The target is a type III toxin-antitoxin system ToxN/AbiQ family toxin.

Target sequence: MNALRIYRVTDHYIAFLHSRDSRVQFNKQTSRPYVGVVLHVGEFKYFVPMESPKPHHKKIKPGTHILKMDDGRLGLLGFNNMIPVRDDVLITFDIAEEPDADYSALLQKQAYFCNRNKSEIFGKAARTYYDVVNGKNKFLASISCDFKKLEKACKQFDLNR

Starting nanobody, numbered sequentially along the chain: QVQLQESGGGLVQAGGSLRLSCAASGSIARFQVMGWYRQAPGKQRELLASIQSGGYTNYADSVKDRFTISRDNAKNTVYLQINSLKPEDTAVYYCNSFRRRVLKEDEDYWGQGTQVTVSS

Predicted complex (target, then binder):
Amino acid sequence: MNALRIYRVTDHYIAFLHSRDSRVQFNKQTSRPYVGVVLHVGEFKYFVPMESPKPHHKKIKPGTHILKMDDGRLGLLGFNNMIPVRDDVLITFDIAEEPDADYSALLQKQAYFCNRNKSEIFGKAARTYYDVVNGKNKFLASISCDFKKLEKACKQFDLNR
Amino acid sequence: QVQLQESGGGLVQAGGSLRLSCAASGSIARFQVMGWYRQAPGKQRELLASIQSGGYTNYADSVKDRFTISRDNAKNTVYLQINSLKPEDTAVYYCNSFRRRVLKEDEDYWGQGTQVTVSS
């Protein structure tokens, strides 16, 4: 199985996707980390947004579309907000250069956790995609990115425009 | 708690240049990202440029060949060099700093802004 890594995505691409689907999360000035590649669909590669642990995460119930890493102590993976990303808009992330020591330590633990739990992560990504695209769960679809619409947008994106 | 103060704005003829400065009241070395935004009357605030702690920079397409962001951690200052100015660049320019925290609210600070006016 391929190793999972933490990436950032360019603001230009995220803004473009968000303009097509408001379920695409704001990029926070290229600071939002993504984990990938969690799913291949034809030519498309999917990346899932990762959240740092916050107090309100205690109220979030586990489910197919969310992975609470280490019972939420390491934050969340939100598969309902995963997006297709091209290589030309990915930014490699050097965890060792992160200036906040607590956040750097978190990122290292998150990367380790993801790579020890790849089967679950790939399974949740695949199940989320299948259920949303095939209409198997109307509630999940209502809170998820429109994956087919984003795939069309991904093909249309012009790096130089 | 960090306070941000922009300076360097003013009136400039089209084709001219300005160097905007954002002075912080404390260390900027711990912030993951610093950025410059602008807001023209009746428009939404737009991100122009950002610089990560590791030096990675990102630019909006509308400005990417004319604007340059840089940072000086020793002076706790972020700069935006804005060249080849056009009347449509007229706006209030804002500095922003962002620091993601573990188990705490993220820190997201804004300056008061500096006016840039480009005359034809």

Every structure and outcome below reflects how a structure prediction model sees the interface, and none comes from an experiment.

The first variant carries F98Y in the binder's CDR3 and leaves the predicted stability of the complex essentially unchanged. Neither it nor the starting design can be placed reliably on the target, so the added hydroxyl has no contacts to interpret. The starting design remains the running best.

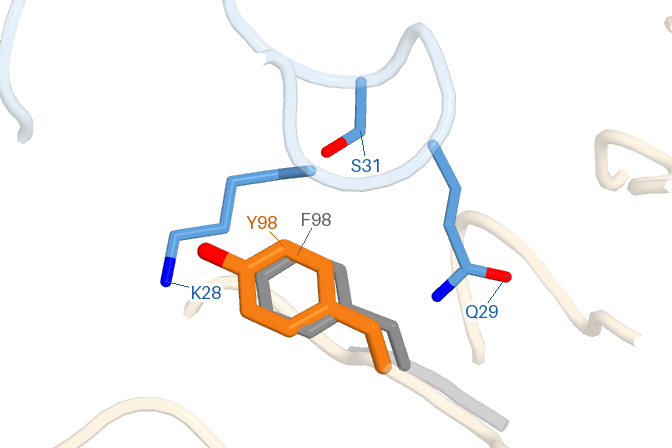
F98Y with target Lys28, Gln29 and Ser31, showing the old side chain in gray, the new one in orange and target residues in blue. Only one of the repeated predictions is pictured each time, with dashes for its possible hydrogen bonds; the text follows the consensus of the predictions, so the two can differ.

With M34Y in CDR1 and R100P and R101V in CDR3, the modelled interface deteriorates. The set removes two positive charges and restricts the CDR3 backbone with a proline, but the binding mode is uncertain before and after, so contacts cannot explain the result. None of the three is kept.

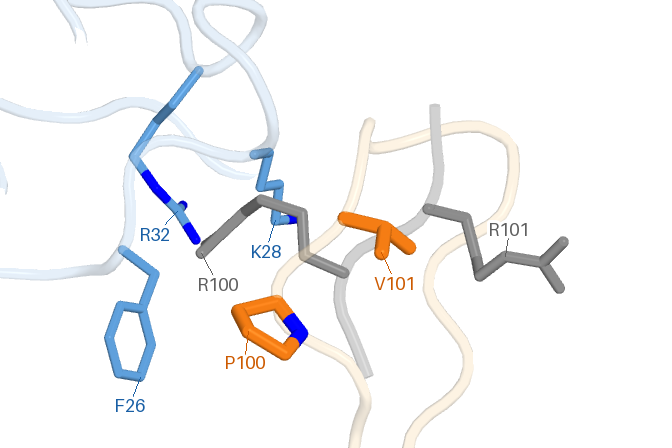
R100P and R101V with target Phe26, Lys28 and Arg32, with the old binder overlaid on the new pose.

L103D, in CDR3, is predicted to stabilize the complex and gives a new running best. The binder now takes a defined position, with its Asp103 hydrogen-bonded to target Pro53, backbone to backbone. That bond does not use the carboxylate, so aspartate may help indirectly, by favoring a loop shape that pairs with the target's main chain.

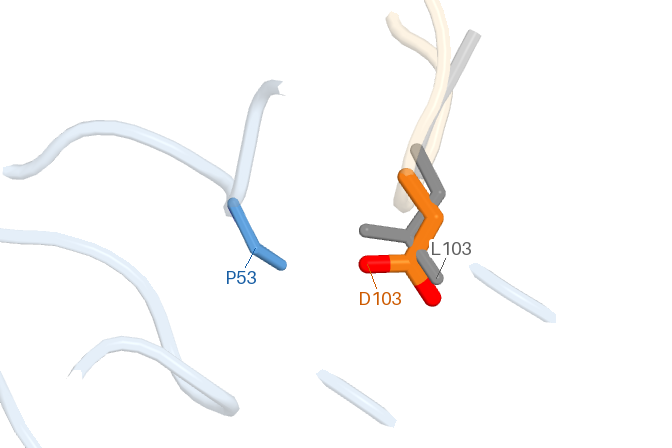
L103D beside target Pro53.

At the next CDR3 position, K104G is predicted to destabilize the complex severely and is dropped. Binder Lys104 forms a backbone hydrogen bond to target Lys54, whereas the glycine variant has no dependable placement. Glycine could make the same bond, which suggests that its flexibility unsettles the loop.

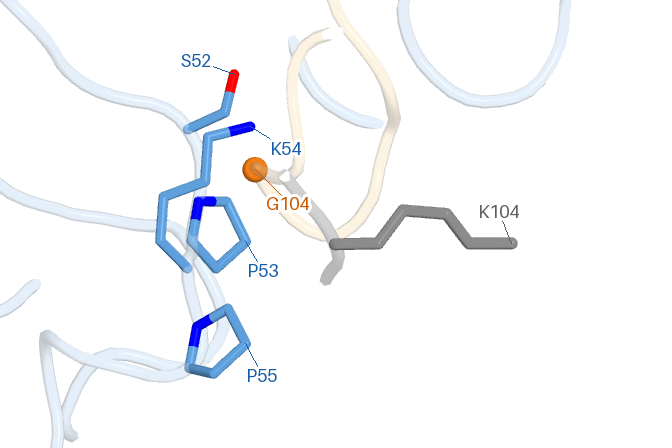
K104G overlaid on the earlier design's pose, with target Ser52, Pro53, Lys54 and Pro55.

Combining S53D in CDR2 with R100F and R101M in CDR3 makes the modelled interface deteriorate sharply. In the running best, binder Ser53 rests against target Pro99, and binder Arg101 makes a backbone hydrogen bond to target Lys54. Binder Arg100 hydrogen-bonds to target Ser31 and Tyr103 and lies against Ser52 and Tyr103. The variant loses its defined placement and is discarded. Phenylalanine cannot supply arginine's side-chain hydrogen bonds, although the other mutations may also contribute.

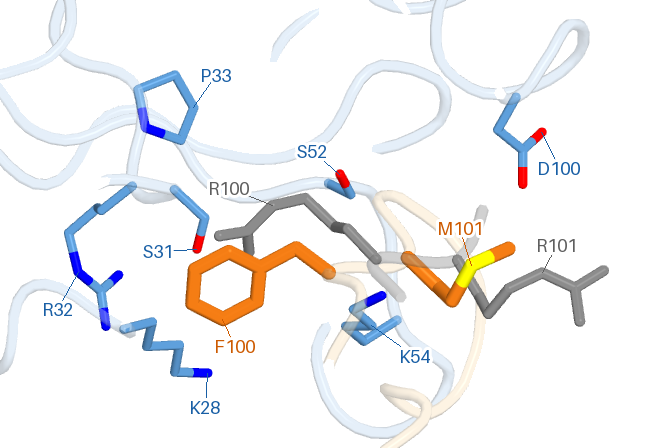
R100F and R101M overlaid on the earlier design's pose, with target residues including Ser31, Ser52 and Lys54.

The modelled interface improves with Q32W in CDR1, which is carried forward. Binder Gln32 touches and hydrogen-bonds to target Glu98; the tryptophan instead lies against target Arg8 and Ser31 and bonds to the backbone of Gln29. An indole offers both a broad face and a hydrogen-bond donor, which may suit this polar patch. The gain comes despite lost packing between binder Tyr37 and Leu47 and target Gln29, and between binder Tyr56 and target Ile91.

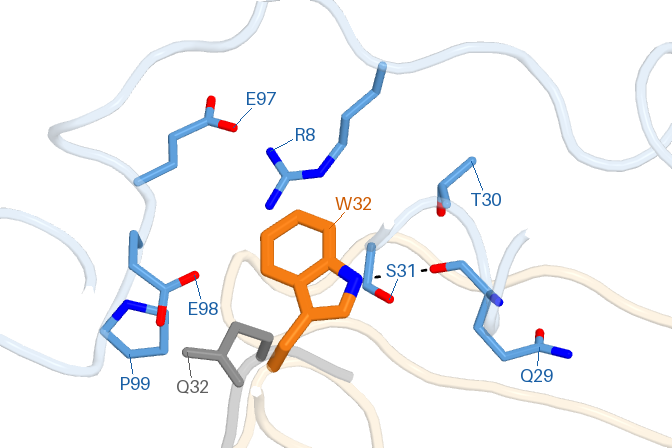
Q32W with target residues including Arg8, Gln29, Ser31 and Glu98.

A variant with V33K in CDR1 and R101D and D106Y in CDR3 is predicted to destabilize the complex greatly and is set aside. Beforehand, binder Val33 contacts target Gln29, while binder Arg101 and Asp106 form salt bridges with target Asp100 and Lys54, respectively. Afterwards, no clear binding mode remains. Removing both charge pairs is a plausible cause, though no mutation is tested alone.

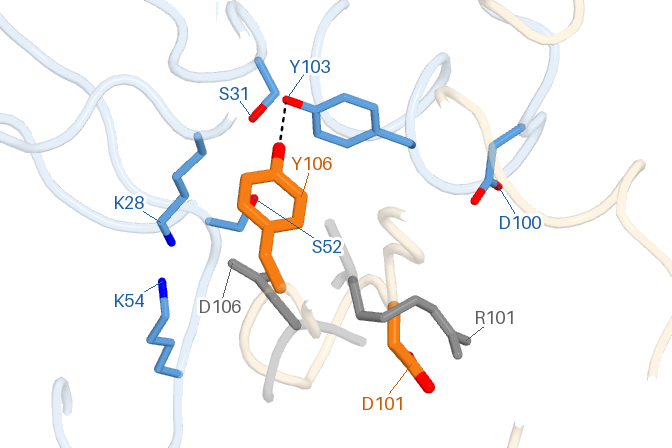
R101D and D106Y with target residues including Lys28, Lys54 and Asp100.

With V102I in CDR3, the modelled interface deteriorates, so valine stays. Binder Val102 nestles among target Pro53, Asp102, Tyr103 and Leu106, and isoleucine keeps all of these except Tyr103. Binder Arg100 gains a hydrogen bond to target Tyr103, but binder Arg101 loses its salt bridge to target Asp100. The extra carbon may nudge a closely fitted loop out of position.

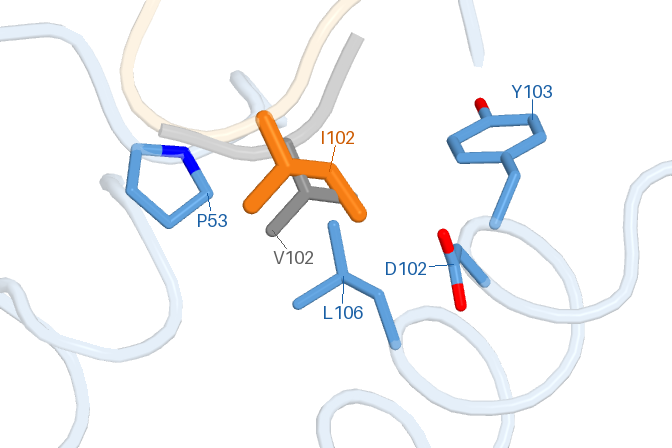
V102I among target Pro53, Asp102, Tyr103 and Leu106.

S50T in CDR2, together with V102A and D103A in CDR3, is predicted to destabilize the complex strongly and is not retained. Binder residue 50 only grazes target Gln29 in either form. Binder Ala102 no longer reaches target Pro53 or Tyr103, and binder Ala103 merely brushes Pro53, without the backbone bond. Binder Arg101 and Asp106 also release target Lys54, with Asp106 pairing with target Lys28 instead. Together, the mutations appear to loosen CDR3 from the target's Pro53–Lys54 segment.

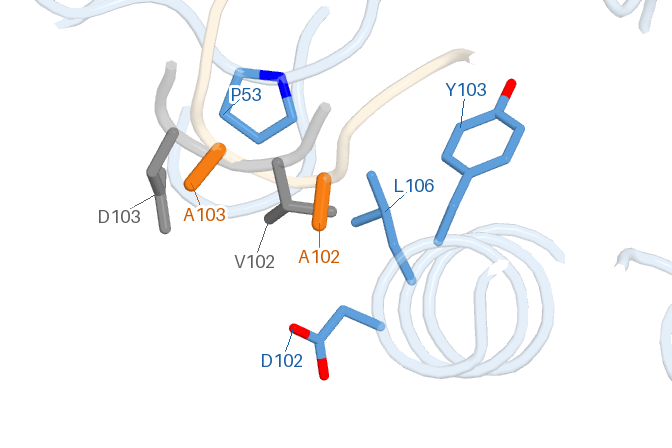
V102A and D103A with target Pro53, Asp102, Tyr103 and Leu106.

F98Y is now tried on the binder carrying Trp32 and Asp103, and the modelled interface deteriorates severely. Binder Phe98 lies against target Lys28 and Ser31, while the tyrosine variant cannot be positioned with confidence. The hydroxyl may be hard to accommodate there, but no contact shows this directly. Phenylalanine is kept.

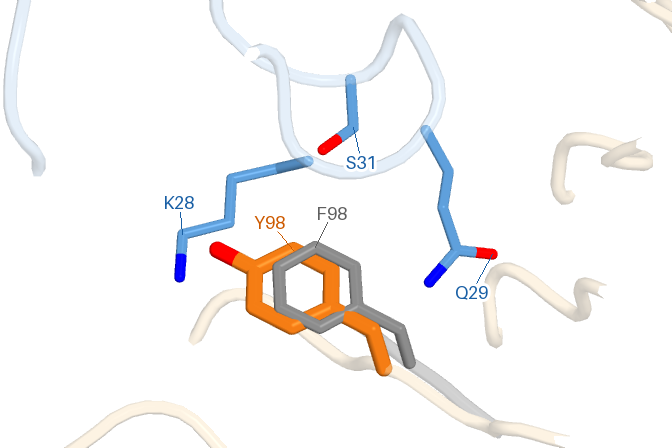
F98Y near target Lys28, Gln29 and Ser31.

Q52Y and N58K in CDR2, together with K104A in CDR3, are predicted to stabilize the complex greatly, and all three enter the running best. Binder residue 52 trades a hydrogen bond to target Thr30 for one to the backbone of Gln29. Binder Asn58 has no consistent partner, whereas Lys58 forms a salt bridge with target Asp11 and bonds to Thr30. Binder Ala104 preserves the backbone bond to target Lys54, so that bond does not need a lysine side chain.

The binder's framework also engages, with Tyr37, Gln44 and Leu47 meeting target Gln29, Ser19 and Asp11, respectively. Some contacts are lost, including the salt bridge from binder Arg99 to target Asp100. The new charge pair may contribute to the gain, but the credit belongs to the set.

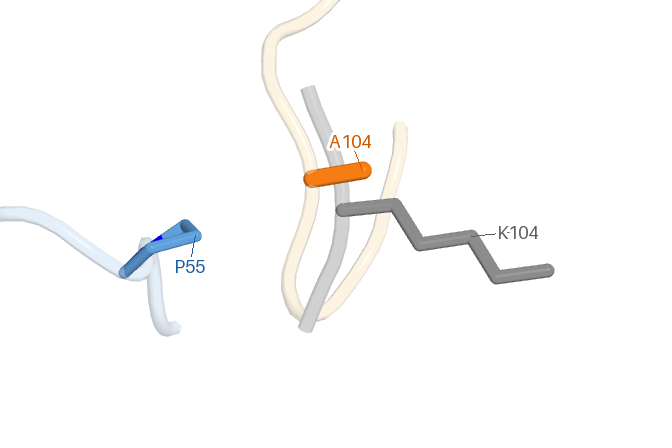
K104A beside target Pro55.

The CDR3 mutations R101E, V102I and D103E cause the modelled interface to deteriorate sharply and are discarded. In the running best, these binder positions hold target Pro53 and Lys54 through backbone bonds, with Val102 also touching target Leu106. The variant has no reliable placement. A charge reversal beside two enlarged side chains may disturb this stretch, although their effects cannot be separated.

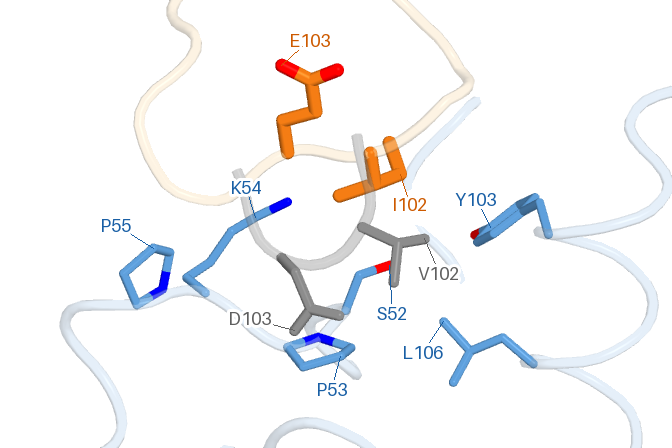
V102I and D103E overlaid on the earlier design's pose, with target residues including Pro53, Lys54 and Leu106.

On the updated running best, F98Y is predicted to destabilize the complex and is not adopted. Either ring rests against target Lys28 and Ser31. With tyrosine, however, binder Val102 loses target Leu106, and binder Arg100 approaches the like-charged target Arg8. The cost of the hydroxyl may therefore be passed along CDR3.

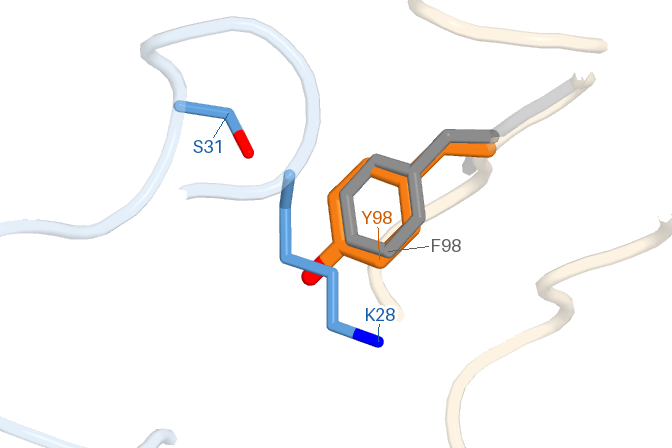
F98Y with target Lys28 and Ser31.

V102S alone makes the modelled interface deteriorate greatly, and valine is retained. The binder shifts on the target, and its residue 102 leaves target Pro53 and Leu106 for Met50 and Glu51. Framework contacts with target Ser19 and Asp11 also disappear. A small polar side chain probably suits the nonpolar patch poorly, suggesting that valine helps position the whole binder.

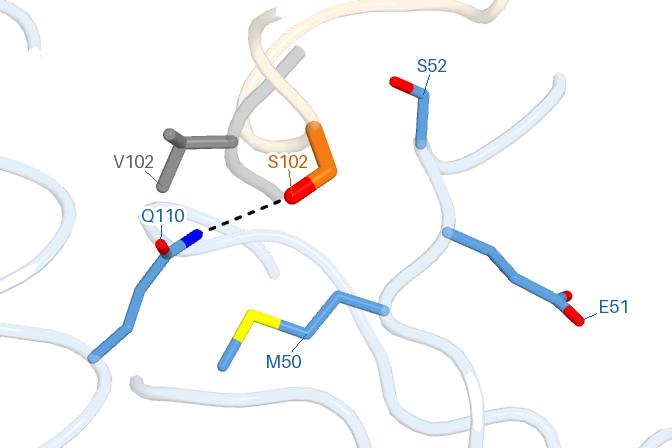
V102S with target Met50, Glu51, Ser52 and Gln110, with the old binder overlaid on the new pose.

The combination of Y52S in CDR2 with R100Q and V102M in CDR3 is predicted to destabilize the complex severely and is dropped. In the running best, binder Tyr52 bonds to the backbone of target Gln29, binder Arg100 bonds to target Ser31 and Tyr103, and binder Val102 contacts target Pro53 and Leu106. The variant's binding mode is unresolved. Serine and glutamine may fall short of those partners, and methionine may be too long for its site.

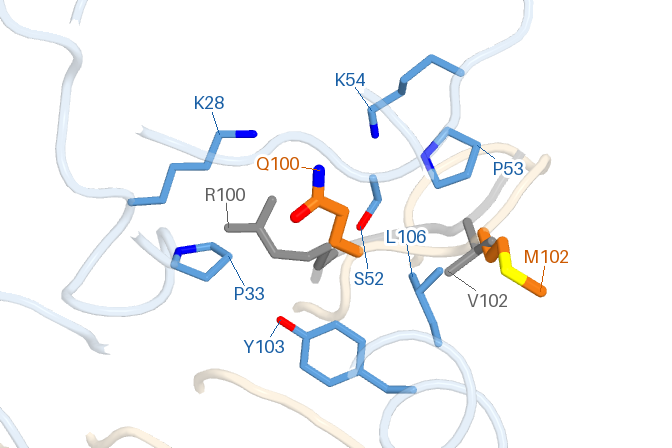
R100Q and V102M with target residues including Pro53, Tyr103 and Leu106.

When S50T is made by itself in CDR2, the modelled interface deteriorates sharply, so serine stays. Binder Ser50 now hydrogen-bonds to target Gln29, and the threonine variant has no settled position on the target. Because threonine keeps the hydroxyl, its added methyl group is the likely difficulty, perhaps through crowding or by turning the hydroxyl away.

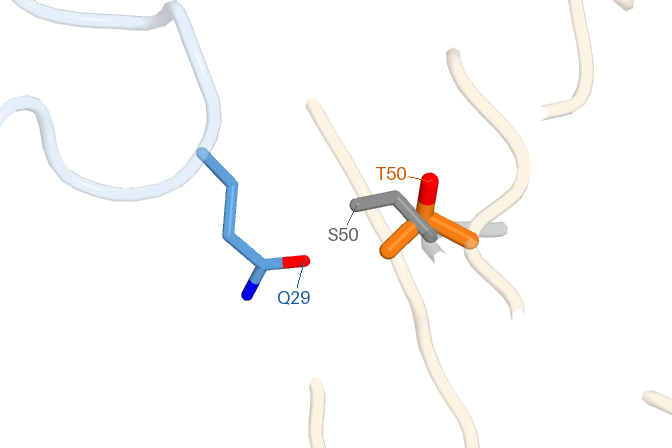
S50T beside target Gln29.

V102I, repeated on the present running best, is predicted to destabilize the complex and is not kept. Isoleucine maintains contact with target Pro53 and Leu106 and adds target Asp102. Binder Trp32, Ser53 and Arg99 regain earlier contacts, but framework Tyr37, Gln44 and Leu47 lose their packing against target Gln29, Ser19 and Asp11. The larger side chain may tilt the binder at the framework's expense.

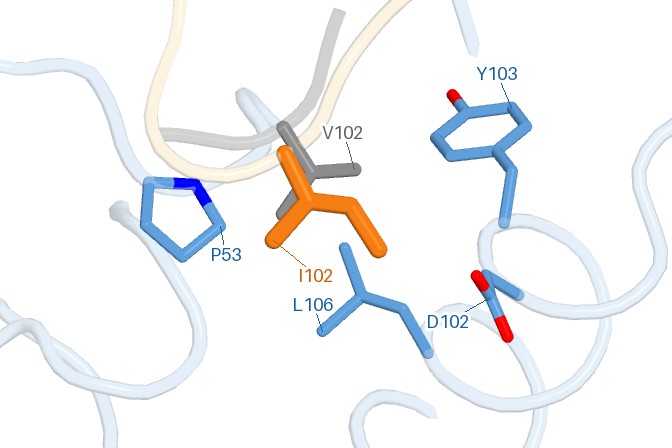
V102I with target Pro53, Asp102, Tyr103 and Leu106.

With K58I in CDR2 and R100L and D103Q in CDR3, the modelled interface deteriorates severely, and the running best stands. Isoleucine cannot reproduce binder Lys58's salt bridge to target Asp11, nor can leucine make binder Arg100's side-chain bonds to target Ser31 and Tyr103. Glutamine could in principle keep binder Asp103's backbone bond to target Pro53, but the variant's placement is too uncertain to tell. Lost polar contacts are a reasonable explanation for the combined effect.

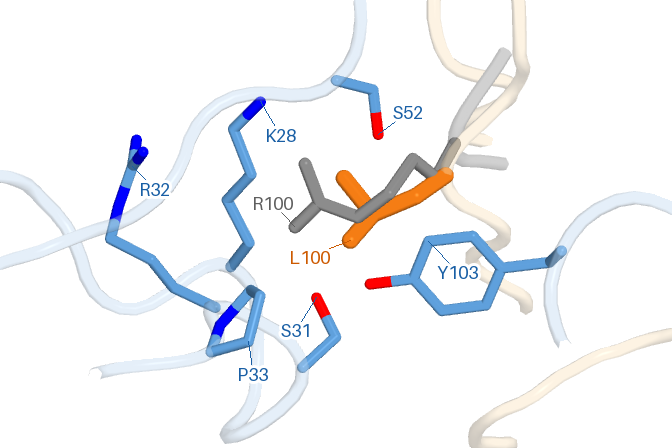
R100L with target residues including Ser31, Ser52 and Tyr103.

The best design overall carries Q32W, Q52Y, N58K, L103D and K104A. Its interface is modelled with confidence, and its complex is predicted to be far more stable than that of the starting nanobody.

Final sequence: QVQLQESGGGLVQAGGSLRLSCAASGSIARFWVMGWYRQAPGKQRELLASIYSGGYTKYADSVKDRFTISRDNAKNTVYLQINSLKPEDTAVYYCNSFRRRVDAEDEDYWGQGTQVTVSS

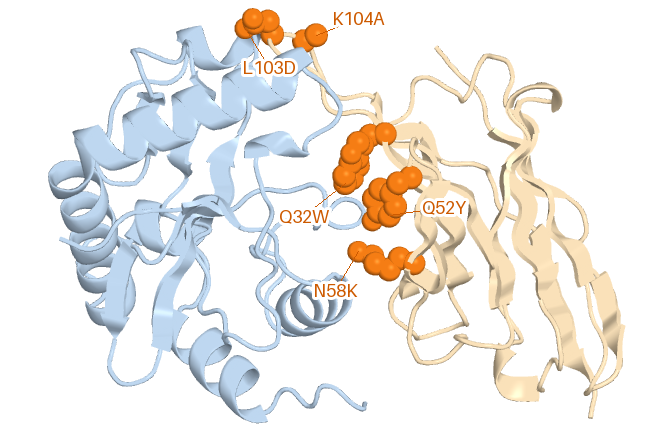
The whole final complex, with the target in pale blue, the binder in pale orange and side chains that differ from the start as orange spheres.

Against this target, the predictions favor a CDR3 that pairs through its backbone with target Pro53 and Lys54. On the binder, this goes with a compact nonpolar valine at 102, aspartate at 103 and a residue other than glycine at 104, where alanine serves. Binder Arg100 supplies a long hydrogen-bond donor for target Ser31 and Tyr103, although it and Arg101 are only ever changed alongside other residues. Acidic side chains at binder 106 and 108 complement target Lys54 and Lys28.

Around the target loop from Lys28 to Ser31, the predictions favor aromatic binder residues, namely Trp32, Tyr52 and Phe98, with a small serine at 50 bonding to target Gln29. Binder Lys58 offers a positive charge to target Asp11, and framework Tyr37, Gln44 and Leu47 extend the contact surface. In the assembled interface, the predictions disfavor tyrosine at binder 98, threonine at 50, glycine at 104, larger or polar residues at 102, and combinations that remove the charged side chains at 58, 100, 101 or 106.